# Designing a minibinder against a SnoaL-like protein

The target was a SnoaL-like domain-containing protein from Micrococcaceae.

Target sequence: MAIRIITEPNCGNAPRHEITRRFAVALASADTSELELLVSPDAEWDILGKLSCRGIPAIIESAGLSPASVELRVLSVITHGREASIDGEVLYENGHVMNFCHVVRFANAAKTAAITRIRTYQASSNR

Starting minibinder: MYEEIFEEAEELILQLPNEPDRMIFQQVLFAFRRMLKRNGGNEEEYREARRFILDLMREIRERQ

The predicted pose of the binder on its target:
């Protein structure tokens, strides 16, 4: 399913901003191939107050537990050293909206470094 | 009371010694406030917001 992506102005064009945005898209769309390109095989994903998992198979499985996403709105992307954060909204096929902030940590300072840790802060508006 | 817990969370964030951590948690808090403003407030939304902020403050305290 093709997901509509809306990016607010001034979210930046640096390589690390681009990788972080690609990650959010891949996660929202449960895009296995893209996640494997961006995320380290042994990466950890922690969702505050909900779950913690490790490894790409578990991350893909957990991403697949959400309803199908139809739109991702990217509101801001900030980078600082080996970390980056992206916040926005996911509109699901069932009409629910999830507000999120993903904080990712990269393996090293290289522009092509894989993501090794993901911390997600999220809340749903229809709960 | 609702605004008081947000102010408490922001004060904890400002006390963090690491600037990148302060920036990240400020972004998280701002995103959450925006979500609540957009949806208005019913009893369930207030309950979830309070729980989320308490969980967030616990994580922030652990980083100090």

All structures here were computer models, and effects on binding were predicted from them rather than measured.

## Round 1

The mutation p.Glu48Val removed a negative charge from the binder's helix 3. The starting design had no reliable placement on the target, so Glu48 had no known partners. The variant behaved as a compromised binder in the prediction. Its placement was also uncertain, and the starting design remained the running best.

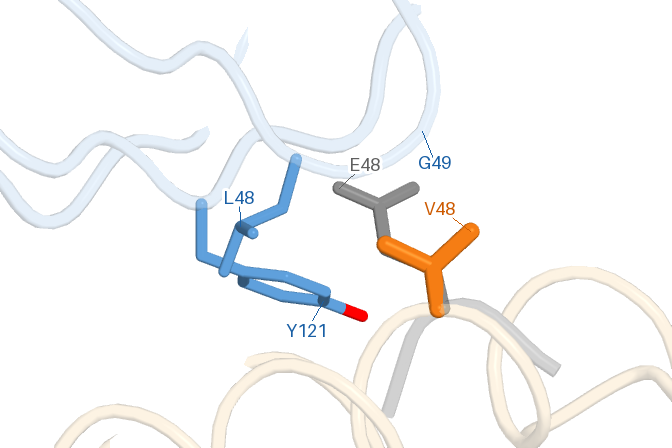
Binder p.Glu48Val near target Leu48, Gly49 and Tyr121, with the old binder overlaid on the new pose (old side chain gray, new orange, target residues blue). These views use one predicted model apiece and draw its polar contacts as dashes; some don't hold up in repeat predictions, and the text doesn't count them.

## Round 2

In helix 2, p.Pro20Ala/p.Phe32Leu/p.Arg34Ala replaced a rigid proline, an aromatic ring and a positive charge, none with assignable contacts. The set weakened predicted binding. No dependable pose emerged to explain why.

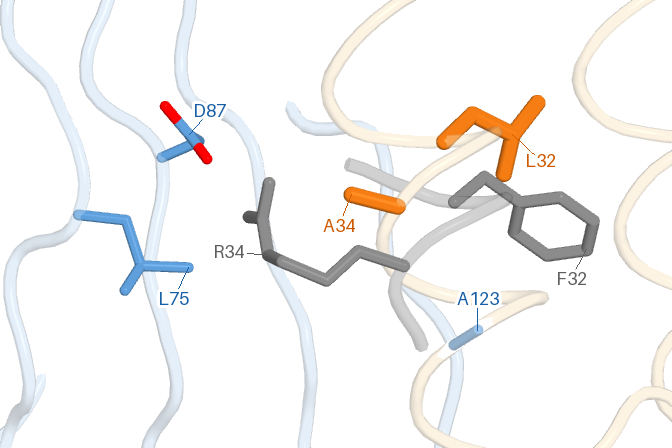
Binder p.Arg34Ala and p.Phe32Leu with target Leu75, Asp87 and Ala123.

## Round 3

Next, p.Glu44Met made an acidic helix 3 residue of unknown contacts hydrophobic. Applied to the running best, it was computed to be roughly binding-neutral. Docking stayed unresolved, and Glu44 was retained.

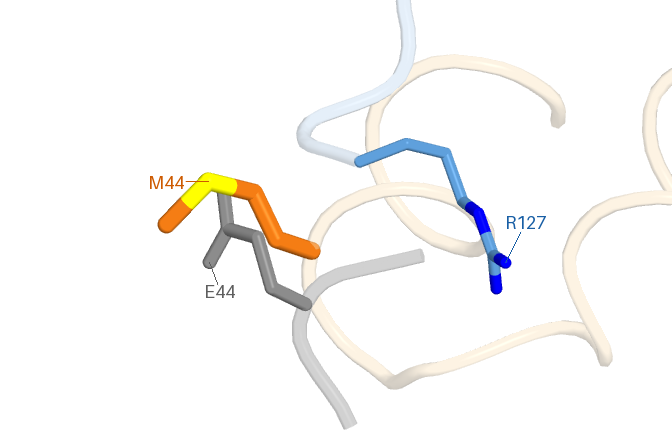
Binder p.Glu44Met with target Arg127.

## Round 4

The pair p.Ile24Val/p.Val28Thr shortened one hydrophobic helix 2 residue and made another polar; neither had established partners. This variant was modelled as a poorer binder. Less nonpolar surface may have hurt, but no trustworthy pose supported that idea.

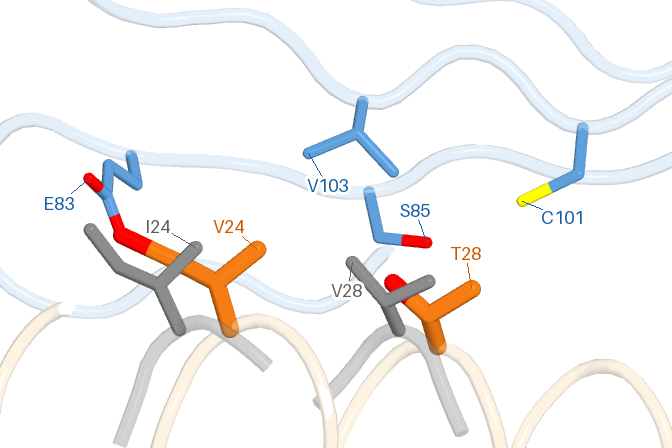
Binder p.Ile24Val and p.Val28Thr with target Glu83, Ser85, Cys101 and Val103, the old binder overlaid on the new pose.

## Round 5

In helix 2, p.Gln27Leu exchanged an amide, its partners unknown, for a side chain unable to hydrogen-bond. It weakened predicted binding. Extra hydrophobicity here did not settle the binder on the target.

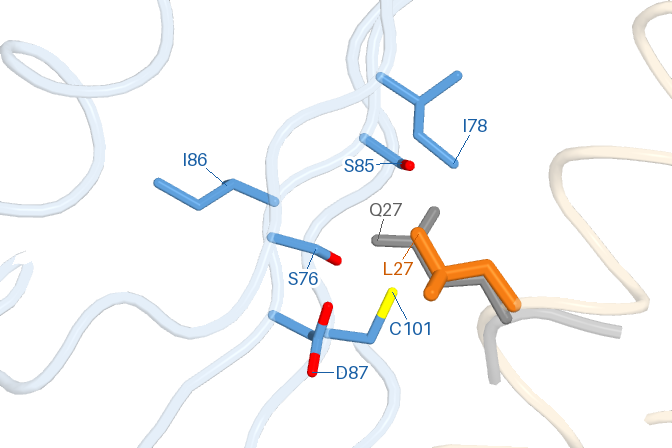
Binder p.Gln27Leu with target Ser76, Ile78, Ser85 and Asp87.

## Round 6

In helix 3, p.Leu56Tyr/p.Glu59Arg added an aromatic ring and reversed a charge at positions without defined contacts. Applied to the running best, the pair was predicted to disfavor binding. The complex remained too uncertain to interpret.

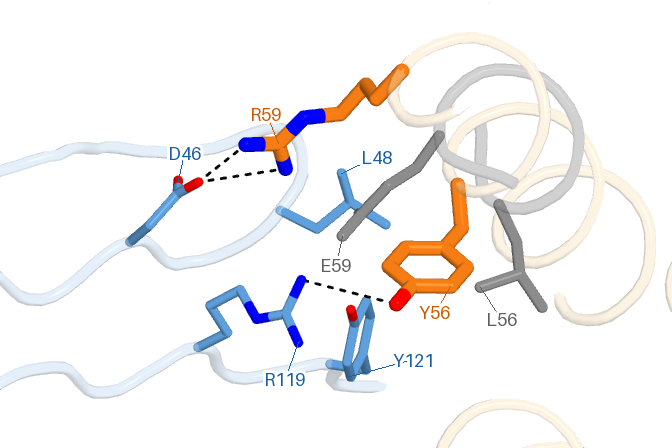
Binder p.Glu59Arg and p.Leu56Tyr with target Asp46, Leu48, Arg119 and Tyr121.

## Round 7

The set p.Arg38Ala/p.Asn39Ile/p.Glu59Ile made two loop residues and one helix 3 residue nonpolar; their original contacts were undetermined. The variant was computed to be a compromised binder, again lacking a credible pose.

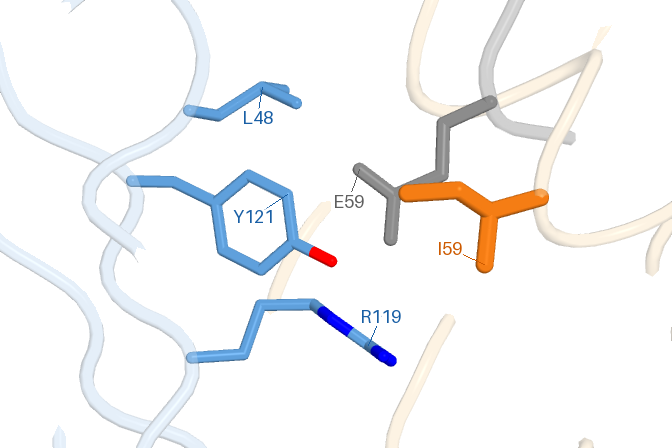
Binder p.Glu59Ile with target Leu48, Arg119 and Tyr121.

## Round 8

Along helix 2, p.Ile24Leu/p.Gln27Leu/p.Met35Tyr changed three residues without assigned partners. The combination weakened modelled binding and left docking ambiguous. Leu27 had already fared poorly alone, so the other two mutations could not be judged.

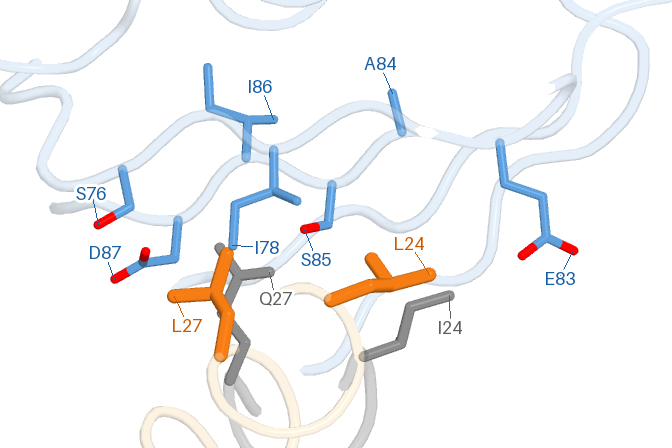
Binder p.Gln27Leu and p.Ile24Leu with target Ser76, Ile78, Glu83 and Ser85.

## Round 9

The mutation p.Ile24Ala cut a helix 2 side chain, still unplaced against the target, down to a methyl group. It was predicted to disfavor binding. As in round 4, this hinted that bulk mattered here, though no reliable pose showed why.

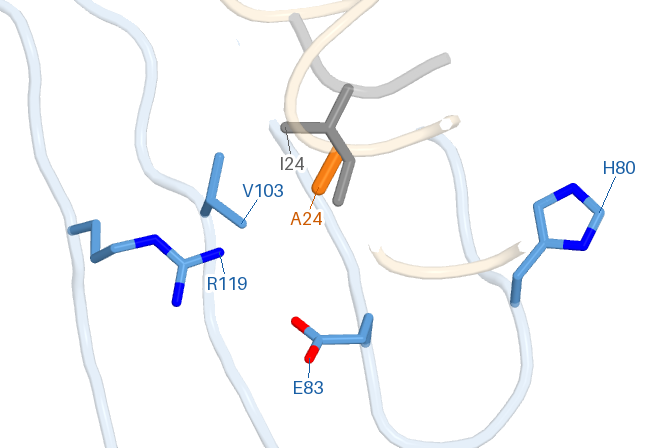
Binder p.Ile24Ala with target His80, Glu83, Val103 and Arg119.

## Round 10

The pair p.Pro20Gly/p.Gln27His added flexibility near the start of helix 2 and an imidazole ring further along. Neither old residue had identifiable contacts. The variant behaved as an improved binder in the prediction and became the running best.

The binder now had a defined pose. Gly20 only brushed target His80, whereas His27 lay against target Ser76, Ile78, Ser85, Ile86 and Asp87, hydrogen-bonding to Ser85 and Asp87. A ring that both packs and hydrogen-bonds plausibly suited this mixed strand surface better than glutamine or leucine, although Gly20 may have contributed.

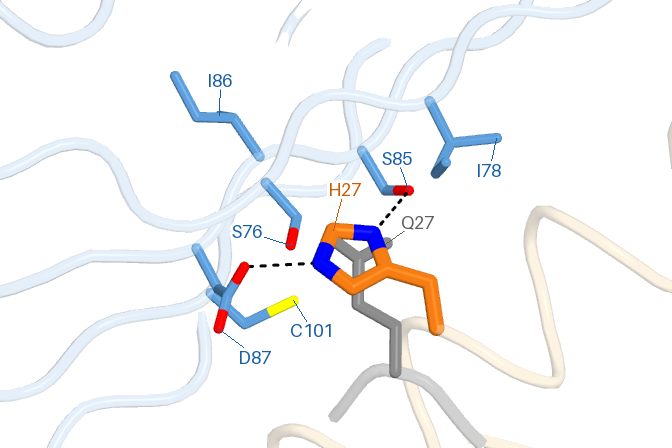
Binder p.Gln27His with target Ser76, Ile78, Ser85, Ile86 and Asp87.

## Round 11

Next came p.Ile24Phe/p.His27Arg/p.Phe52Pro. Besides His27 and its hydrogen bonds, this replaced Ile24, which rested on target Ile78, Thr79, Ala84 and Ser85, and helix 3's Phe52, which met target Leu48 and Arg119. The set weakened predicted binding.

The binder docked differently. Phe24 moved to target Leu48, Val103 and Arg119, Arg27 touched target Ser85 and Val103 without hydrogen bonds, and Pro52 made no lasting contact. Proline may also have distorted helix 3, but the effects were inseparable.

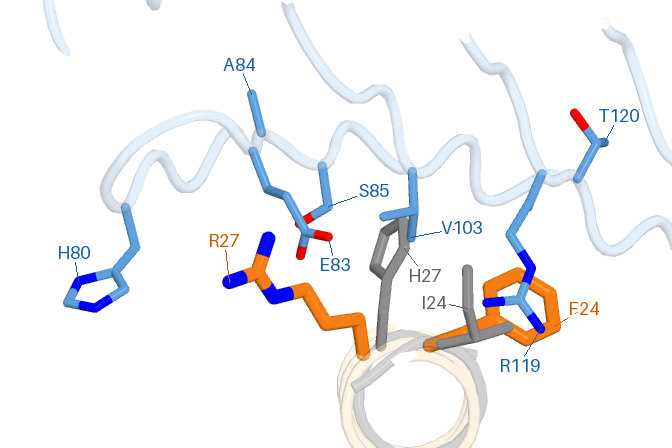
Binder p.His27Arg and p.Ile24Phe with target Ser85, Val103 and Arg119, the old binder overlaid on the new pose.

## Round 12

The mutation p.Leu36Phe enlarged a helix 2 residue that leaned on target Tyr121. Applied to the running best, it strongly favored predicted binding and was carried forward.

Phe36 itself only grazed Tyr121. Elsewhere, His27 gained a hydrogen bond to target Ser76, Val28 reached target Cys101, and Arg34 reached target Leu75, while Asn18 left target His80 and Ile24 left target Ser85. The benefit was probably indirect, perhaps through reseating helix 2.

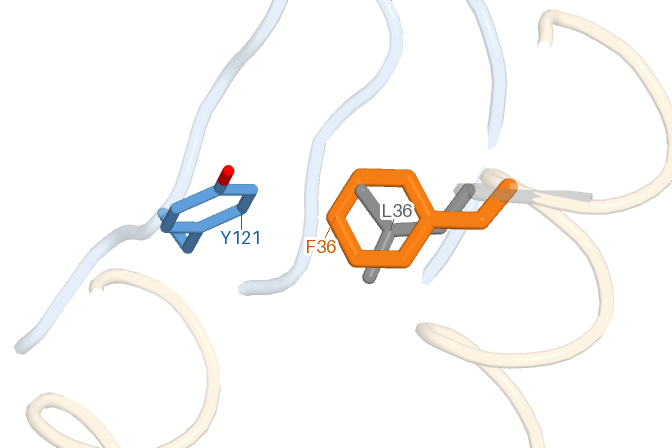
Binder p.Leu36Phe with target Tyr121, the old binder overlaid on the new pose.

## Round 13

In the loop after helix 2, p.Arg38Glu reversed the charge of a residue salt-bridged to target Glu89. The variant was modelled as a severely compromised binder.

Glu38 found no stable partner, and although Arg34 took up a bridge to Glu89, this did not compensate. An acid near the target's acidic Asp87 and Glu89 was probably unfavorable.

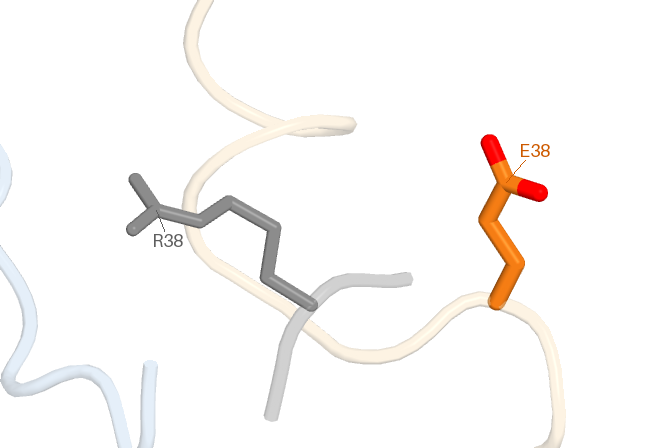
Binder p.Arg38Glu, the old binder overlaid on the new pose, with no target residue close enough to draw.

## Round 14

The set p.Glu48Leu/p.Ala49Lys/p.Arg63Met altered helix 3. Glu48 had skimmed target Leu48 and Tyr121, Ala49 had sat against Tyr121, and Arg63 had bridged to target Glu83 while lying against the like-charged target Arg105. The set greatly weakened predicted binding.

The pose shifted, and none of the new residues held a contact. Losing the salt bridge or crowding Tyr121 with lysine could each have been responsible.

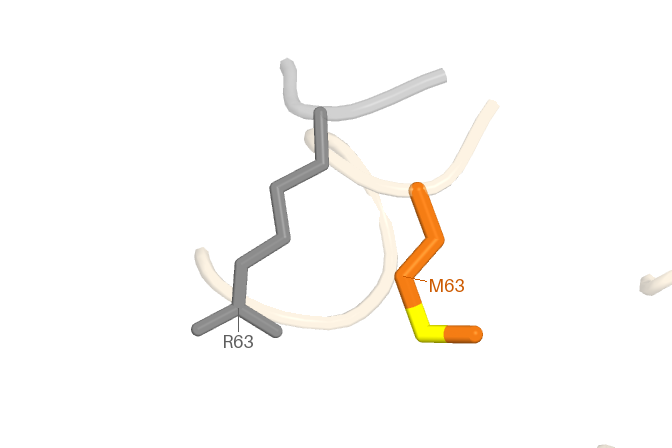
Binder p.Arg63Met, the old binder overlaid on the new pose, with no target residue close enough to draw.

## Round 15

Also in helix 3, p.Glu45Arg/p.Leu56Glu replaced a glutamate in marginal contact with target Tyr121 and a leucine nestled against target Val103. Applied to the running best, the pair was computed to disfavor binding strongly.

Arg45 lightly touched target Tyr121, Ala123 and Ser124. Glu56 left Val103 and formed a salt bridge with target Arg119. A new ion pair may have been poor compensation for nonpolar packing, though Arg45 could have shared the blame.

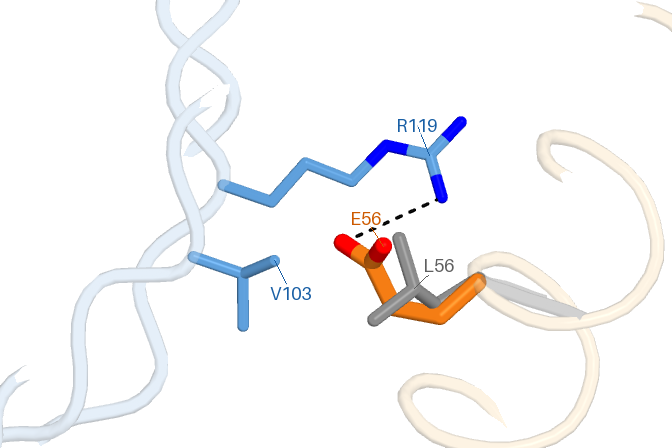
Binder p.Leu56Glu with target Val103 and Arg119.

## Round 16

In helix 2, p.Val28Ala trimmed the side chain resting on target Cys101. The variant behaved as a much poorer binder in the prediction.

Ala28 scarcely reached target Cys101 and Val103. Ala31 and Met35 gained contacts, but His27 lost its hydrogen bond to target Ser76. Valine's branched hydrocarbon probably filled space that alanine could not, and its polar counterpart threonine had also appeared in a setback in round 4.

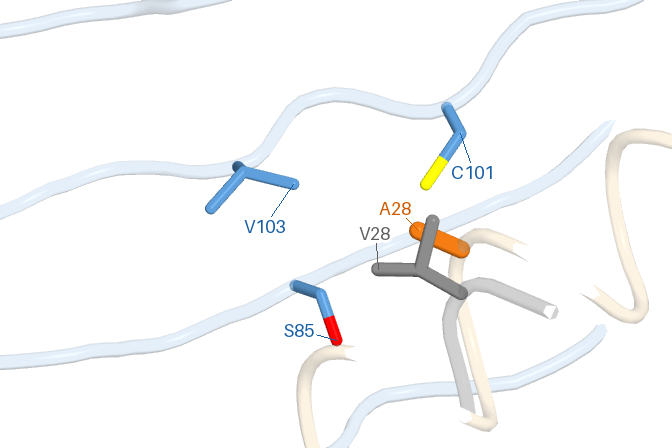
Binder p.Val28Ala with target Ser85, Cys101 and Val103.

## Round 17

The set p.Phe32Leu/p.Arg38Lys/p.Glu48Val changed a helix 2 ring lying on target Tyr121, the loop arginine paired with target Glu89, and the helix 3 glutamate skimming target Leu48 and Tyr121. It improved predicted binding and became the running best.

Leu32 kept the Tyr121 contact, while Lys38 and Val48 had no persistent partners. Asn18 regained its hydrogen bond to target His80, Met23 met target Ile78, and His27 lost its bond to target Ser76. No single mutation could be credited. Still, the Arg38 bridge proved dispensable, suggesting that round 13 suffered from the added negative charge. Leu32 and Val48 had both appeared in earlier setbacks, so context apparently mattered.

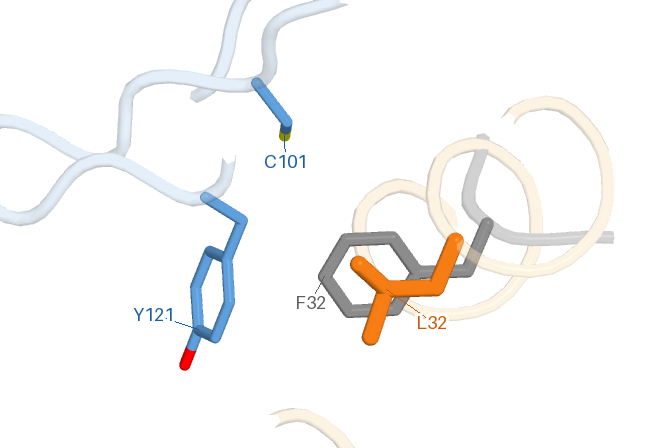
Binder p.Phe32Leu with target Cys101 and Tyr121.

## Round 18

In helix 3, p.Glu45Asp/p.Arg51Gln/p.Leu54Met changed two residues that stayed clear of the target and one, Arg51, that just reached target Gly49. The set was predicted to be about binding-neutral and was not adopted. Gln51 grazed Gly49 too, and the others remained unengaged, consistent with peripheral positions.

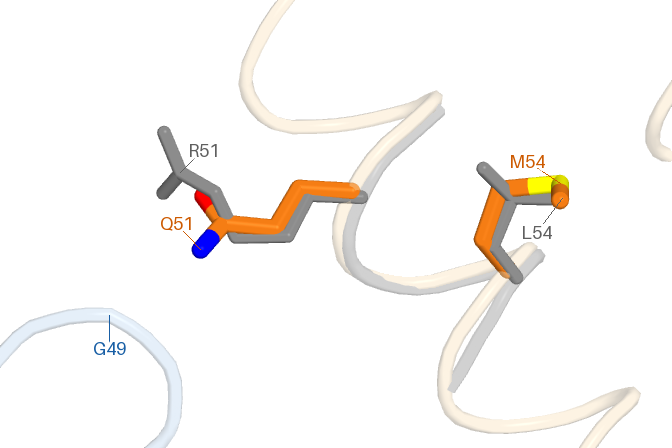
Binder p.Arg51Gln and p.Leu54Met with target Gly49.

## Round 19

Alone, p.Glu45Asp shortened a helix 3 acid that had no regular target partner. The variant was modelled as essentially equivalent to the running best and was not kept. Asp45 preserved the charge and likewise stayed off the interface.

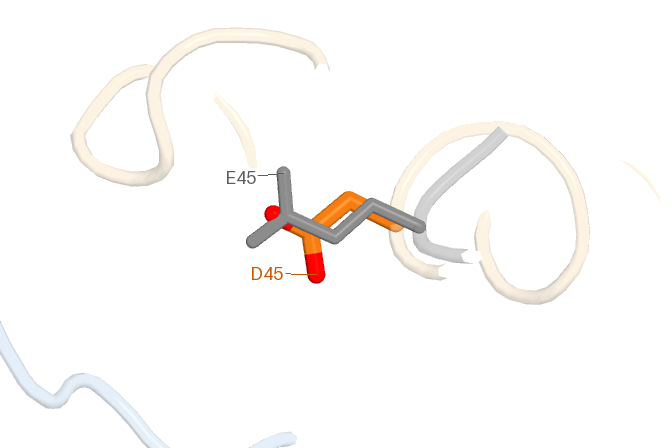
Binder p.Glu45Asp, with no target residue close enough to draw.

## What the target wanted

The best design came from round 17 and carried p.Pro20Gly/p.Gln27His/p.Phe32Leu/p.Leu36Phe/p.Arg38Lys/p.Glu48Val. Its predicted binding far exceeded the starting design's, with a confidently modelled interface.

Final minibinder: MYEEIFEEAEELILQLPNEGDRMIFQHVLFALRRMFKKNGGNEEEYRVARRFILDLMREIRERQ

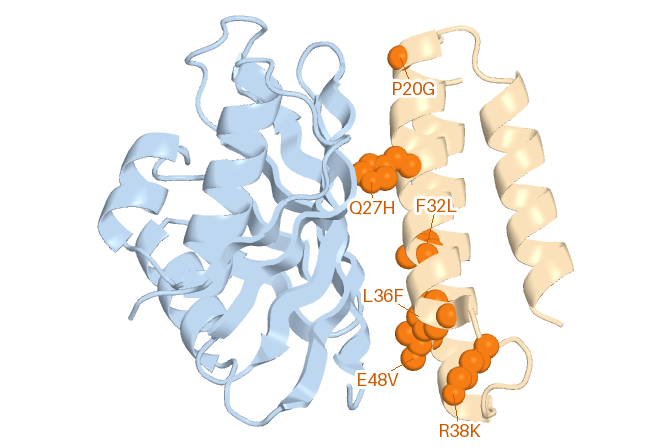
The final complex, with the target pale blue, the binder pale orange and side chains differing from the start as orange spheres.

The predictions favored helix 2 laid across the target's strands, with histidine at binder position 27 hydrogen-bonding to target Ser85 and Asp87. Nonpolar side chains surrounded it: Met23 and Ile24 on target Ile78, and Val28, Ala31, Leu32 and Met35 over target Cys101 and Tyr121. Phenylalanine at 36, finally resting on target Ala123, gave the clearest single gain. From helix 3, Phe52 covered target Leu48, Tyr121 and Gln122.

Complementary charges bordered this patch, though none of these pairs was tested alone. Binder Arg34 paired with target Asp87 and Glu89, Asp55 and Glu59 with target Arg119, and Arg63 with target Glu83.

The predictions argued against shrinking binder positions 24 or 28, leucine at 27, and an acid at 38. Less certainly, because other mutations accompanied them, they disfavored arginine at 27, lysine at 49, proline at 52, glutamate at 56 and removal of Arg63. Positions 45, 51 and 54 tolerated modest substitutions but offered no predicted gain.